# Substitutions in a nanobody against a DNA methyltransferase

The target was a 6-O-methylguanine DNA methyltransferase (DNA binding domain subfamily) from Gammaproteobacteria.

Target sequence: MVAVELKQMIWQIVALIPEGKVATYGQVAKLCGYPGYARYVGQTLKQLPKDTLLPWHRVINAKGKIAFPVNTQAFQSQAMRLHDEGVKVIAGSISLKQYAWDGIVSEP

Starting nanobody, numbered sequentially along the chain: DVQLQESGGGLVQAGGSLRLSCAASGSIDSFFLVGWWRQAPGKEREFVARIFKKSSTRLADSVKGRFTISIDSAENTLALQMNRLKPEDTAVYYCFAIRSKLYWGQGTQVTVSS

Co-folded model of the target and the binder:
Amino acid sequence: MVAVELKQMIWQIVALIPEGKVATYGQVAKLCGYPGYARYVGQTLKQLPKDTLLPWHRVINAKGKIAFPVNTQAFQSQAMRLHDEGVKVIAGSISLKQYAWDGIVSEP
Amino acid sequence: DVQLQESGGGLVQAGGSLRLSCAASGSIDSFFLVGWWRQAPGKEREFVARIFKKSSTRLADSVKGRFTISIDSAENTLALQMNRLKPEDTAVYYCFAIRSKLYWGQGTQVTVSS
Repeated sequence: MVAVELKQMIWQIVALIPEGKVATYGQVAKLCGYPGYARYVGQTLKQLPKDTLLPWHRVINAKGKIAFPVNTQAFQSQAMRLHDEGVKVIAGSISLKQYAWDGIVSEP
Repeated sequence: DVQLQESGGGLVQAGGSLRLSCAASGSIDSFFLVGWWRQAPGKEREFVARIFKKSSTRLADSVKGRFTISIDSAENTLALQMNRLKPEDTAVYYCFAIRSKLYWGQGTQVTVSS
């Protein structure tokens, strides 16, 4: 089943994003072989249980921003987790130049 | 630590064929995702092909029907067979592999002349 297989790839790739690094939803999708599926990646990560150990917080949008609205619990949790890993989050923005996961972040 | 090394690039006329190989210092069968991306001058790296769990393949629409991706477990290599090459296939081709880390090769140049 393509949908089940794609979710498994997303989970496995996201699990490997190193502490202190980030990837974009589009980059995860491209690694899976589904360019243009950034929104699907985001939806897949939103479906994760709140107690997940998967480092969903390391995935951000192509503009280098946390995708959740400011003043939501999800935004604050993601920002805090990134900060605890040494990733600077300034007004919801993260430097893709500084923190992007190796080589696959040539363009946000 | 795994090292990936591409080979088989070169200059070929449009309509021709090339076969790229990617040798891994570790077992290629140990990776859950292996594949190829390419980067033309001044452009972003783009997805070309990948194999998931040694059996599920996917190719970019632009290369479907012309390229074939395969694993040769005996030679411990990942291969990309490229047929009916076009000038727009000109790029540096990078092997990638994912296990406990994401690994990239150094790239091999493919140039397709008209």

All structures and binding effects described here were computed, and none were measured.

## CDR2 and the target's Glu5 and Met9

The first round changed the nanobody's Ser56 to Thr in CDR2, and the predicted effect was negative. Serine had donated a hydrogen bond to the target's Glu5. Threonine kept that bond and also packed against Glu5, but elsewhere the framework residue Trp104 lost its contact with the target's Ile104. The added methyl group may have shifted the fit, so a local gain did not guarantee a better interface. The starting design remained the parent sequence.

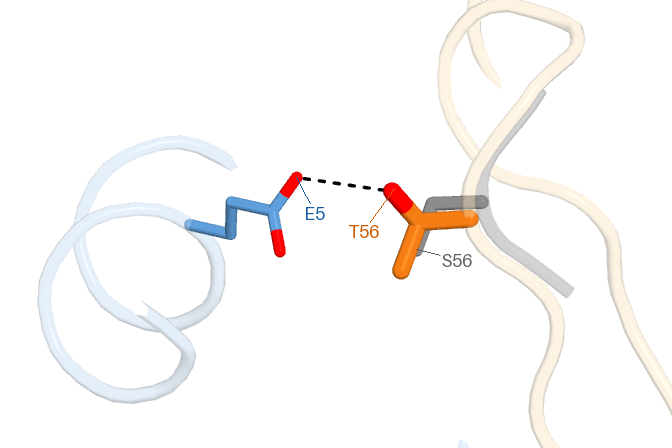
Ser56 to Thr is shown with the old side chain in gray, the new one in orange and the target's Glu5 in blue. Each close-up shows one of several predicted models, with close polar atoms joined by dashes; only those that persist from model to model count as bonds in the text.

Changing Arg50 to Lys, also in CDR2, was predicted to diminish binding greatly. Arginine had rested against the target's Met9 and hydrogen-bonded to the backbone of its Cys32, whereas the lysine variant could not be placed reliably on the target. Both residues are positively charged, so arginine's reach and flat guanidinium group probably mattered more than charge alone.

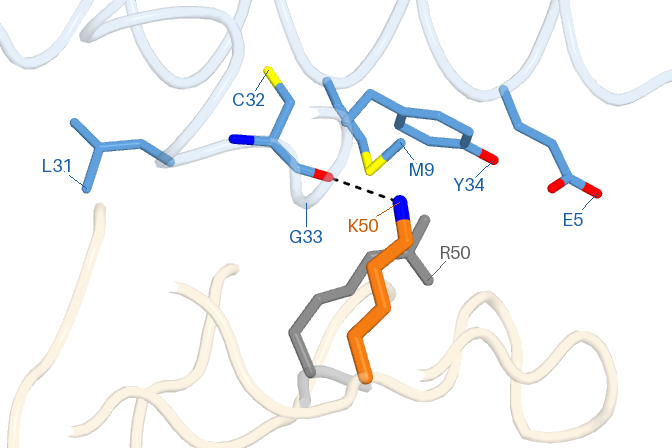
Arg50 to Lys is shown with target residues including Met9, Cys32 and Gly33.

With Ser56 to Leu, the nanobody was predicted to bind far more weakly. No dependable model of the complex emerged. Leucine has no hydroxyl to reproduce serine's hydrogen bond to the target's Glu5, and it is considerably larger. Together with the threonine result, this suggested a preference for a side chain that is both small and polar.

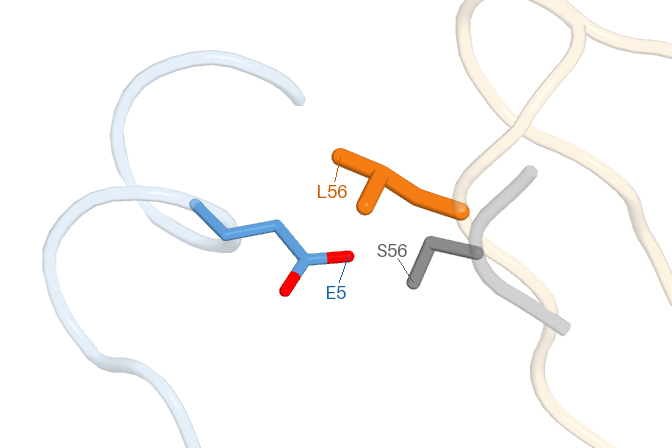
Ser56 to Leu is shown beside the target's Glu5.

## CDR3 and CDR1 near the target's Ile13

In CDR3, the substitution of Ile98 to Phe was predicted to be strongly deleterious. Isoleucine had made a hydrophobic contact with Ile13, in a helix of the target, but the variant's binding geometry was uncertain. Phenylalanine is hydrophobic too, so the size and rigid shape of its ring were the likelier problem.

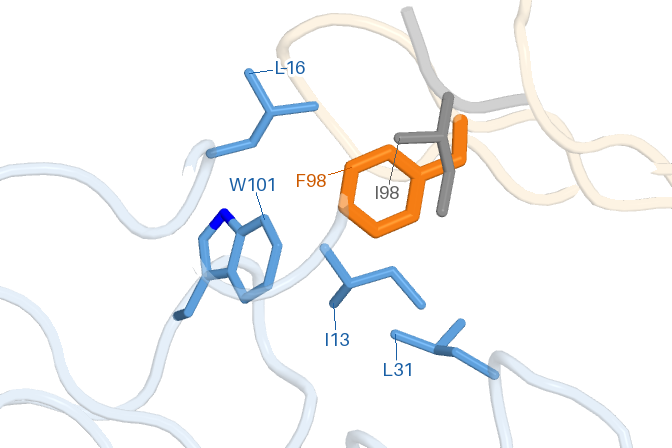
Ile98 to Phe is shown with the target's Ile13, Leu16, Leu31 and Trp101.

Changing Leu33 to Phe in CDR1 gave a design far inferior by the score. Leucine had only grazed the target's Met9, Ile13 and Leu31, and with phenylalanine there was no trustworthy bound arrangement. Light contact need not mean spare room, and the ring may have been too large for the space.

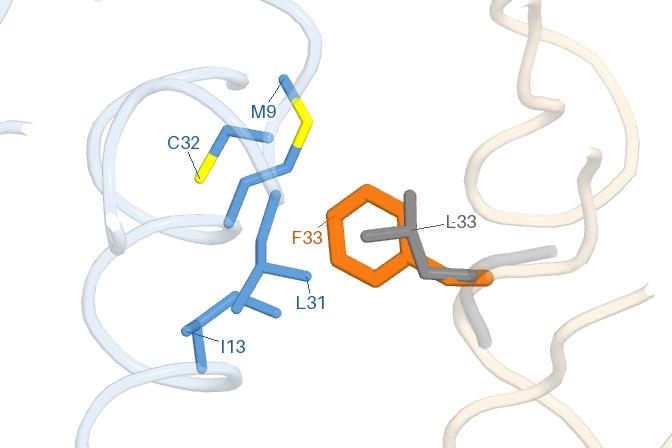
Leu33 to Phe is shown with the target's Met9, Ile13, Leu31 and Cys32.

## Along the target's helix from Glu5 to Leu16

The next round changed Phe52 to Tyr in CDR2 and was predicted to boost binding. The ring still lay against the target's Glu5 and Met9, while the added hydroxyl formed a hydrogen bond to its Gln12. Gaining a polar contact while preserving the ring's packing plausibly explained the benefit.

Other contacts shifted as well. The nanobody's Leu33 settled against the target's Met9, and the backbone of framework Arg45 hydrogen-bonded to the target's Lys30. Framework Glu44 lost its salt bridge to that lysine, and Trp104 lost its packing with the target's Ile104. The Tyr52 design became the parent sequence.

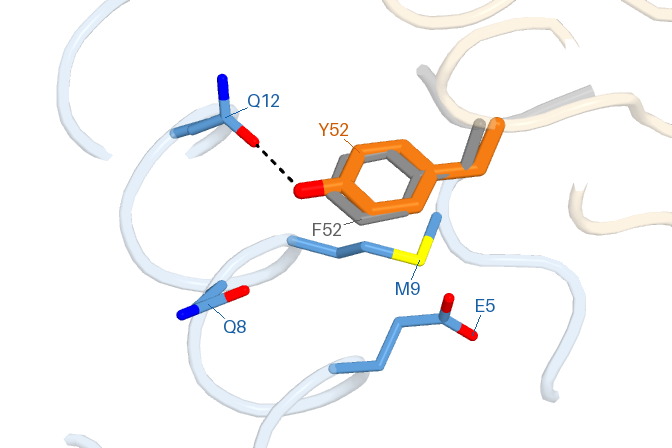
Phe52 to Tyr is shown with the target's Glu5, Gln8, Met9 and Gln12.

On this background, Ile98 to Tyr had a strongly negative predicted effect. In the parent sequence, this CDR3 isoleucine only brushed the target's Ile13, Leu16 and Leu31. Tyrosine packed against the target's Ile13, Leu16 and Trp101 and hydrogen-bonded to the Ile13 backbone, while the nanobody's Leu33 lost its packing with the target's Met9. Both aromatic replacements at position 98 had now fared poorly, suggesting that a ring disturbed the surrounding fit even when it made contacts of its own.

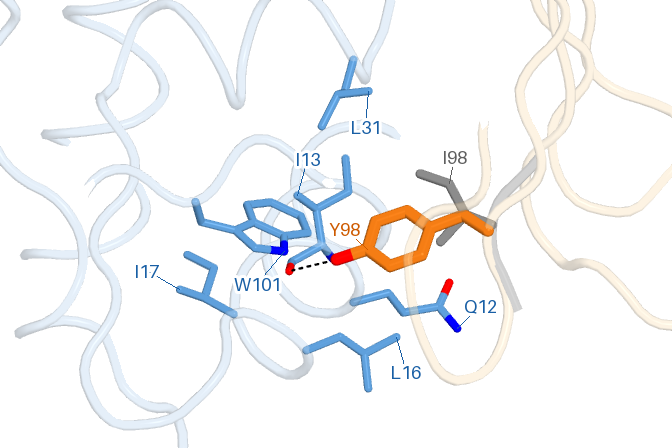
Ile98 to Tyr is shown among target residues including Ile13, Leu16 and Trp101.

The substitution of Tyr52 to Gly was predicted to diminish binding sharply. It removed the side chain that had engaged the target's Glu5, Met9 and Gln12, and the complex could no longer be modelled with confidence. The missing ring was the simplest explanation, although glycine might also have made CDR2 more flexible.

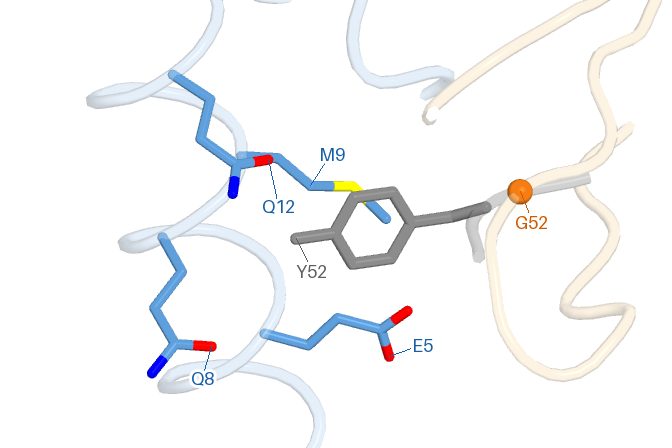
Tyr52 to Gly is shown with the target's Glu5, Gln8, Met9 and Gln12.

## CDR2 and CDR3 against the target's loops and helices

Changing Arg58 to Asn in CDR2 was predicted to be highly deleterious. Arginine had lain along Gly33 and Tyr34 in a target loop, hydrogen-bonding to the Gly33 backbone. The variant's placement was unreliable. Asparagine can also donate hydrogen bonds, but it was probably too short to reach the loop in the same way.

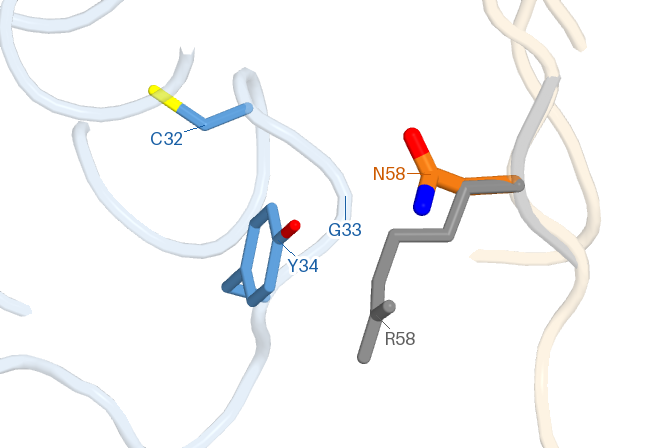
Arg58 to Asn is laid onto the earlier design's pose, beside the target's Cys32, Gly33 and Tyr34.

With Leu102 to Phe in CDR3, the nanobody was predicted to bind much more weakly. Leucine had contacted the target's Leu31, Trp101 and Gly103, and phenylalanine kept the first two while exchanging Gly103 for Ile104. The nanobody's Tyr52 gained packing with the target's Gln12, but its Leu33 no longer packed against Met9, and its Arg45 lost the backbone bond to Lys30. Accommodating the ring may have cost more across the interface than it returned.

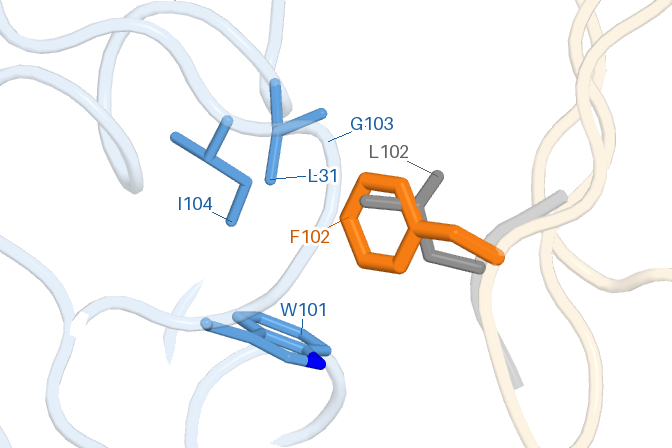
Leu102 to Phe is shown with the target's Leu31, Trp101, Gly103 and Ile104.

Back in CDR2, Tyr52 to Asp was far inferior to the parent sequence by the score, and it yielded no reliable complex. Aspartate was probably too short and polar to replace the ring against the target's Met9. It might also have been repelled by the target's nearby Glu5.

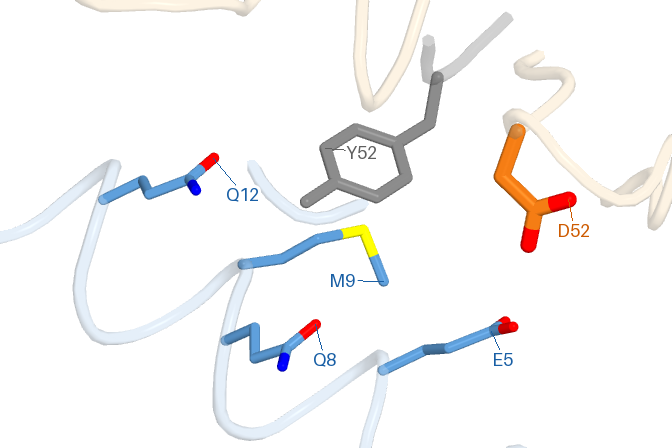
Tyr52 to Asp is shown with the target's Glu5, Gln8, Met9 and Gln12.

The predicted effect of Leu102 to Tyr in CDR3 was strongly negative. Tyrosine retained leucine's contacts with the target's Trp101 and Gly103 but lost the one with Leu31. Phenylalanine had kept that contact and still fared poorly, so the shared problem was more likely the bulk or flat shape of the ring.

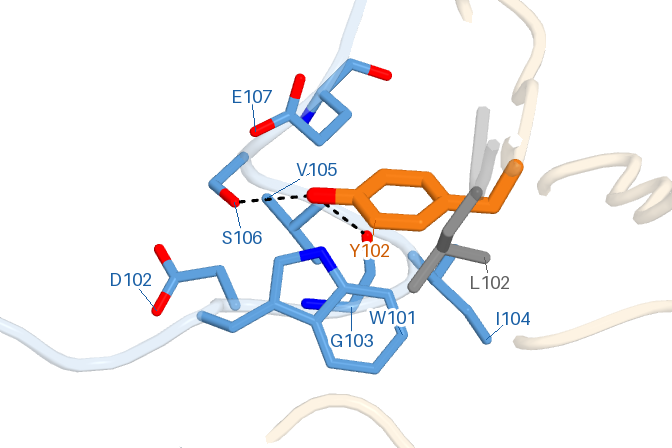
Leu102 to Tyr is shown with the target's stretch from Trp101 to Glu107.

Changing the nanobody's Tyr52 to Arg was predicted to diminish binding greatly. Arginine might in principle have paired with the target's Glu5, but no convincing bound structure emerged to replace tyrosine's contacts with Glu5, Met9 and Gln12. With glycine, aspartate and arginine all far behind, the position appeared to need an aromatic ring more than a charge of either sign.

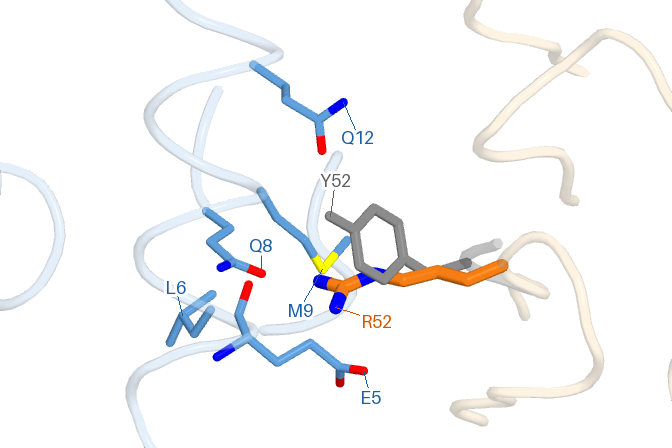
Tyr52 to Arg is laid onto the earlier design's pose, with target residues including Glu5, Met9 and Gln12.

The substitution of Arg50 to Val in CDR2 was predicted to be severely deleterious. Arginine's packing with the target's Met9 and its hydrogen bond to the Cys32 backbone disappeared, and valine only skimmed Cys32 and Gly33. The nanobody's Ile98 and Trp104 gained packing with the target's Ile13 and Ile104, respectively, while its Leu33 and Arg45 lost their interactions with Met9 and Lys30. As with lysine, the result suggested that arginine's combination of length and hydrogen-bonding geometry was hard to replace.

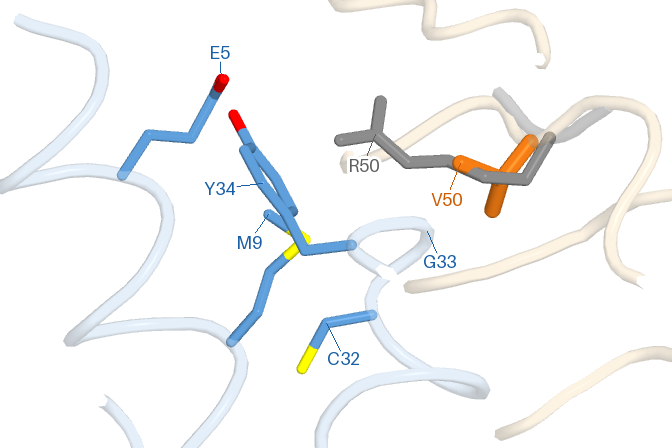
Arg50 to Val is shown with target residues including Met9, Cys32 and Gly33.

## Around the target's Leu16 and Leu31

With Phe32 to Glu in CDR1, the design was predicted to bind far more weakly. The ring had covered the target's Gln12 and Leu16, whereas the glutamate variant's position on the target remained uncertain. A charged group prefers water and was probably a poor partner for the nonpolar Leu16.

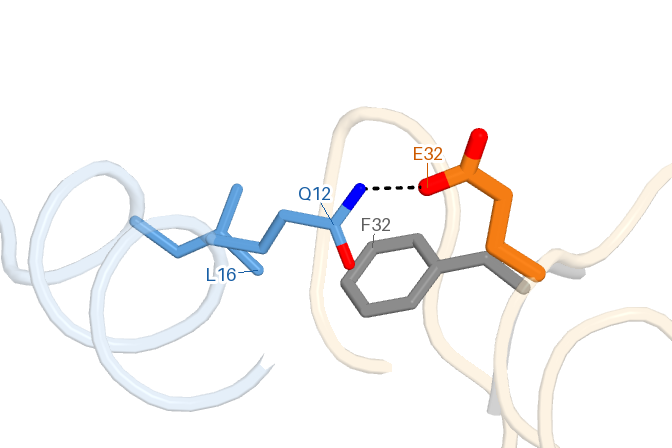
Phe32 to Glu is shown with the target's Gln12 and Leu16.

Changing Phe96 to Leu in CDR3 was predicted to be beneficial. Both side chains made only glancing contact with the target's Leu31, so the local contacts did not explain the gain. Elsewhere, the nanobody's Phe32 and Ile98 gained packing with the target's Ile13, and its Glu44 recovered the salt bridge to Lys30. Its Arg45 lost the backbone bond to that lysine, and its Arg58 stopped packing against the target's Gly33 while keeping the hydrogen bond. The smaller side chain may have let neighbouring residues settle more closely against the target's helix. This substitution was carried forward.

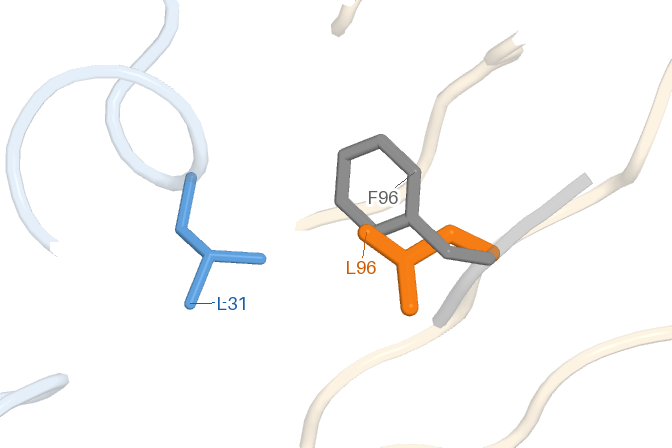
Phe96 to Leu is shown beside the target's Leu31.

## The whole interface

The best design combined Phe52 to Tyr with Phe96 to Leu. It was predicted to bind far more tightly than the starting nanobody, and its interface was modelled with confidence.

Final sequence: DVQLQESGGGLVQAGGSLRLSCAASGSIDSFFLVGWWRQAPGKEREFVARIYKKSSTRLADSVKGRFTISIDSAENTLALQMNRLKPEDTAVYYCLAIRSKLYWGQGTQVTVSS

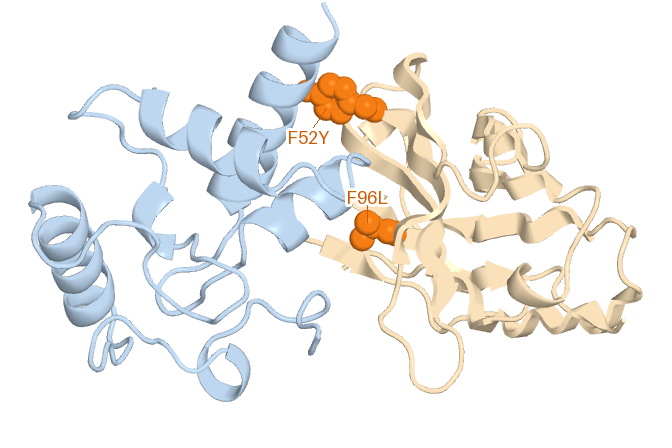
The final complex is shown with the target in pale blue, the nanobody in pale orange, and the side chains from Phe52 to Tyr and Phe96 to Leu as orange spheres.

The predictions favored a binder that covered the target's helix from Glu5 to Leu16 with well-fitting, largely hydrophobic side chains. Nanobody position 52 called for an aromatic ring against the target's Glu5 and Met9, preferably tyrosine for its hydrogen bond to Gln12. The nanobody's Phe32 covered the target's Gln12, Ile13 and Leu16. Aliphatic residues were preferred at its positions 33, 96, 98 and 102, with Ile98 meeting the target's Ile13 and Leu102 meeting Leu31 and Trp101.

For polar contacts, the predictions favored arginines at nanobody positions 50 and 58 to reach the target's backbone at Cys32 and Gly33, and a small serine at 56 to bond with Glu5. The framework also contributed, although no substitutions tested it: Trp37 lay against the target's Lys30 and Leu31, Phe47 against Gly33 and Pro35, and Glu44 paired with Lys30.

The changes to avoid in the nanobody, by these predictions, were aromatic rings at 33, 98 or 102, shorter replacements for either arginine, extra bulk at 56, and loss of the ring at 32 or 52.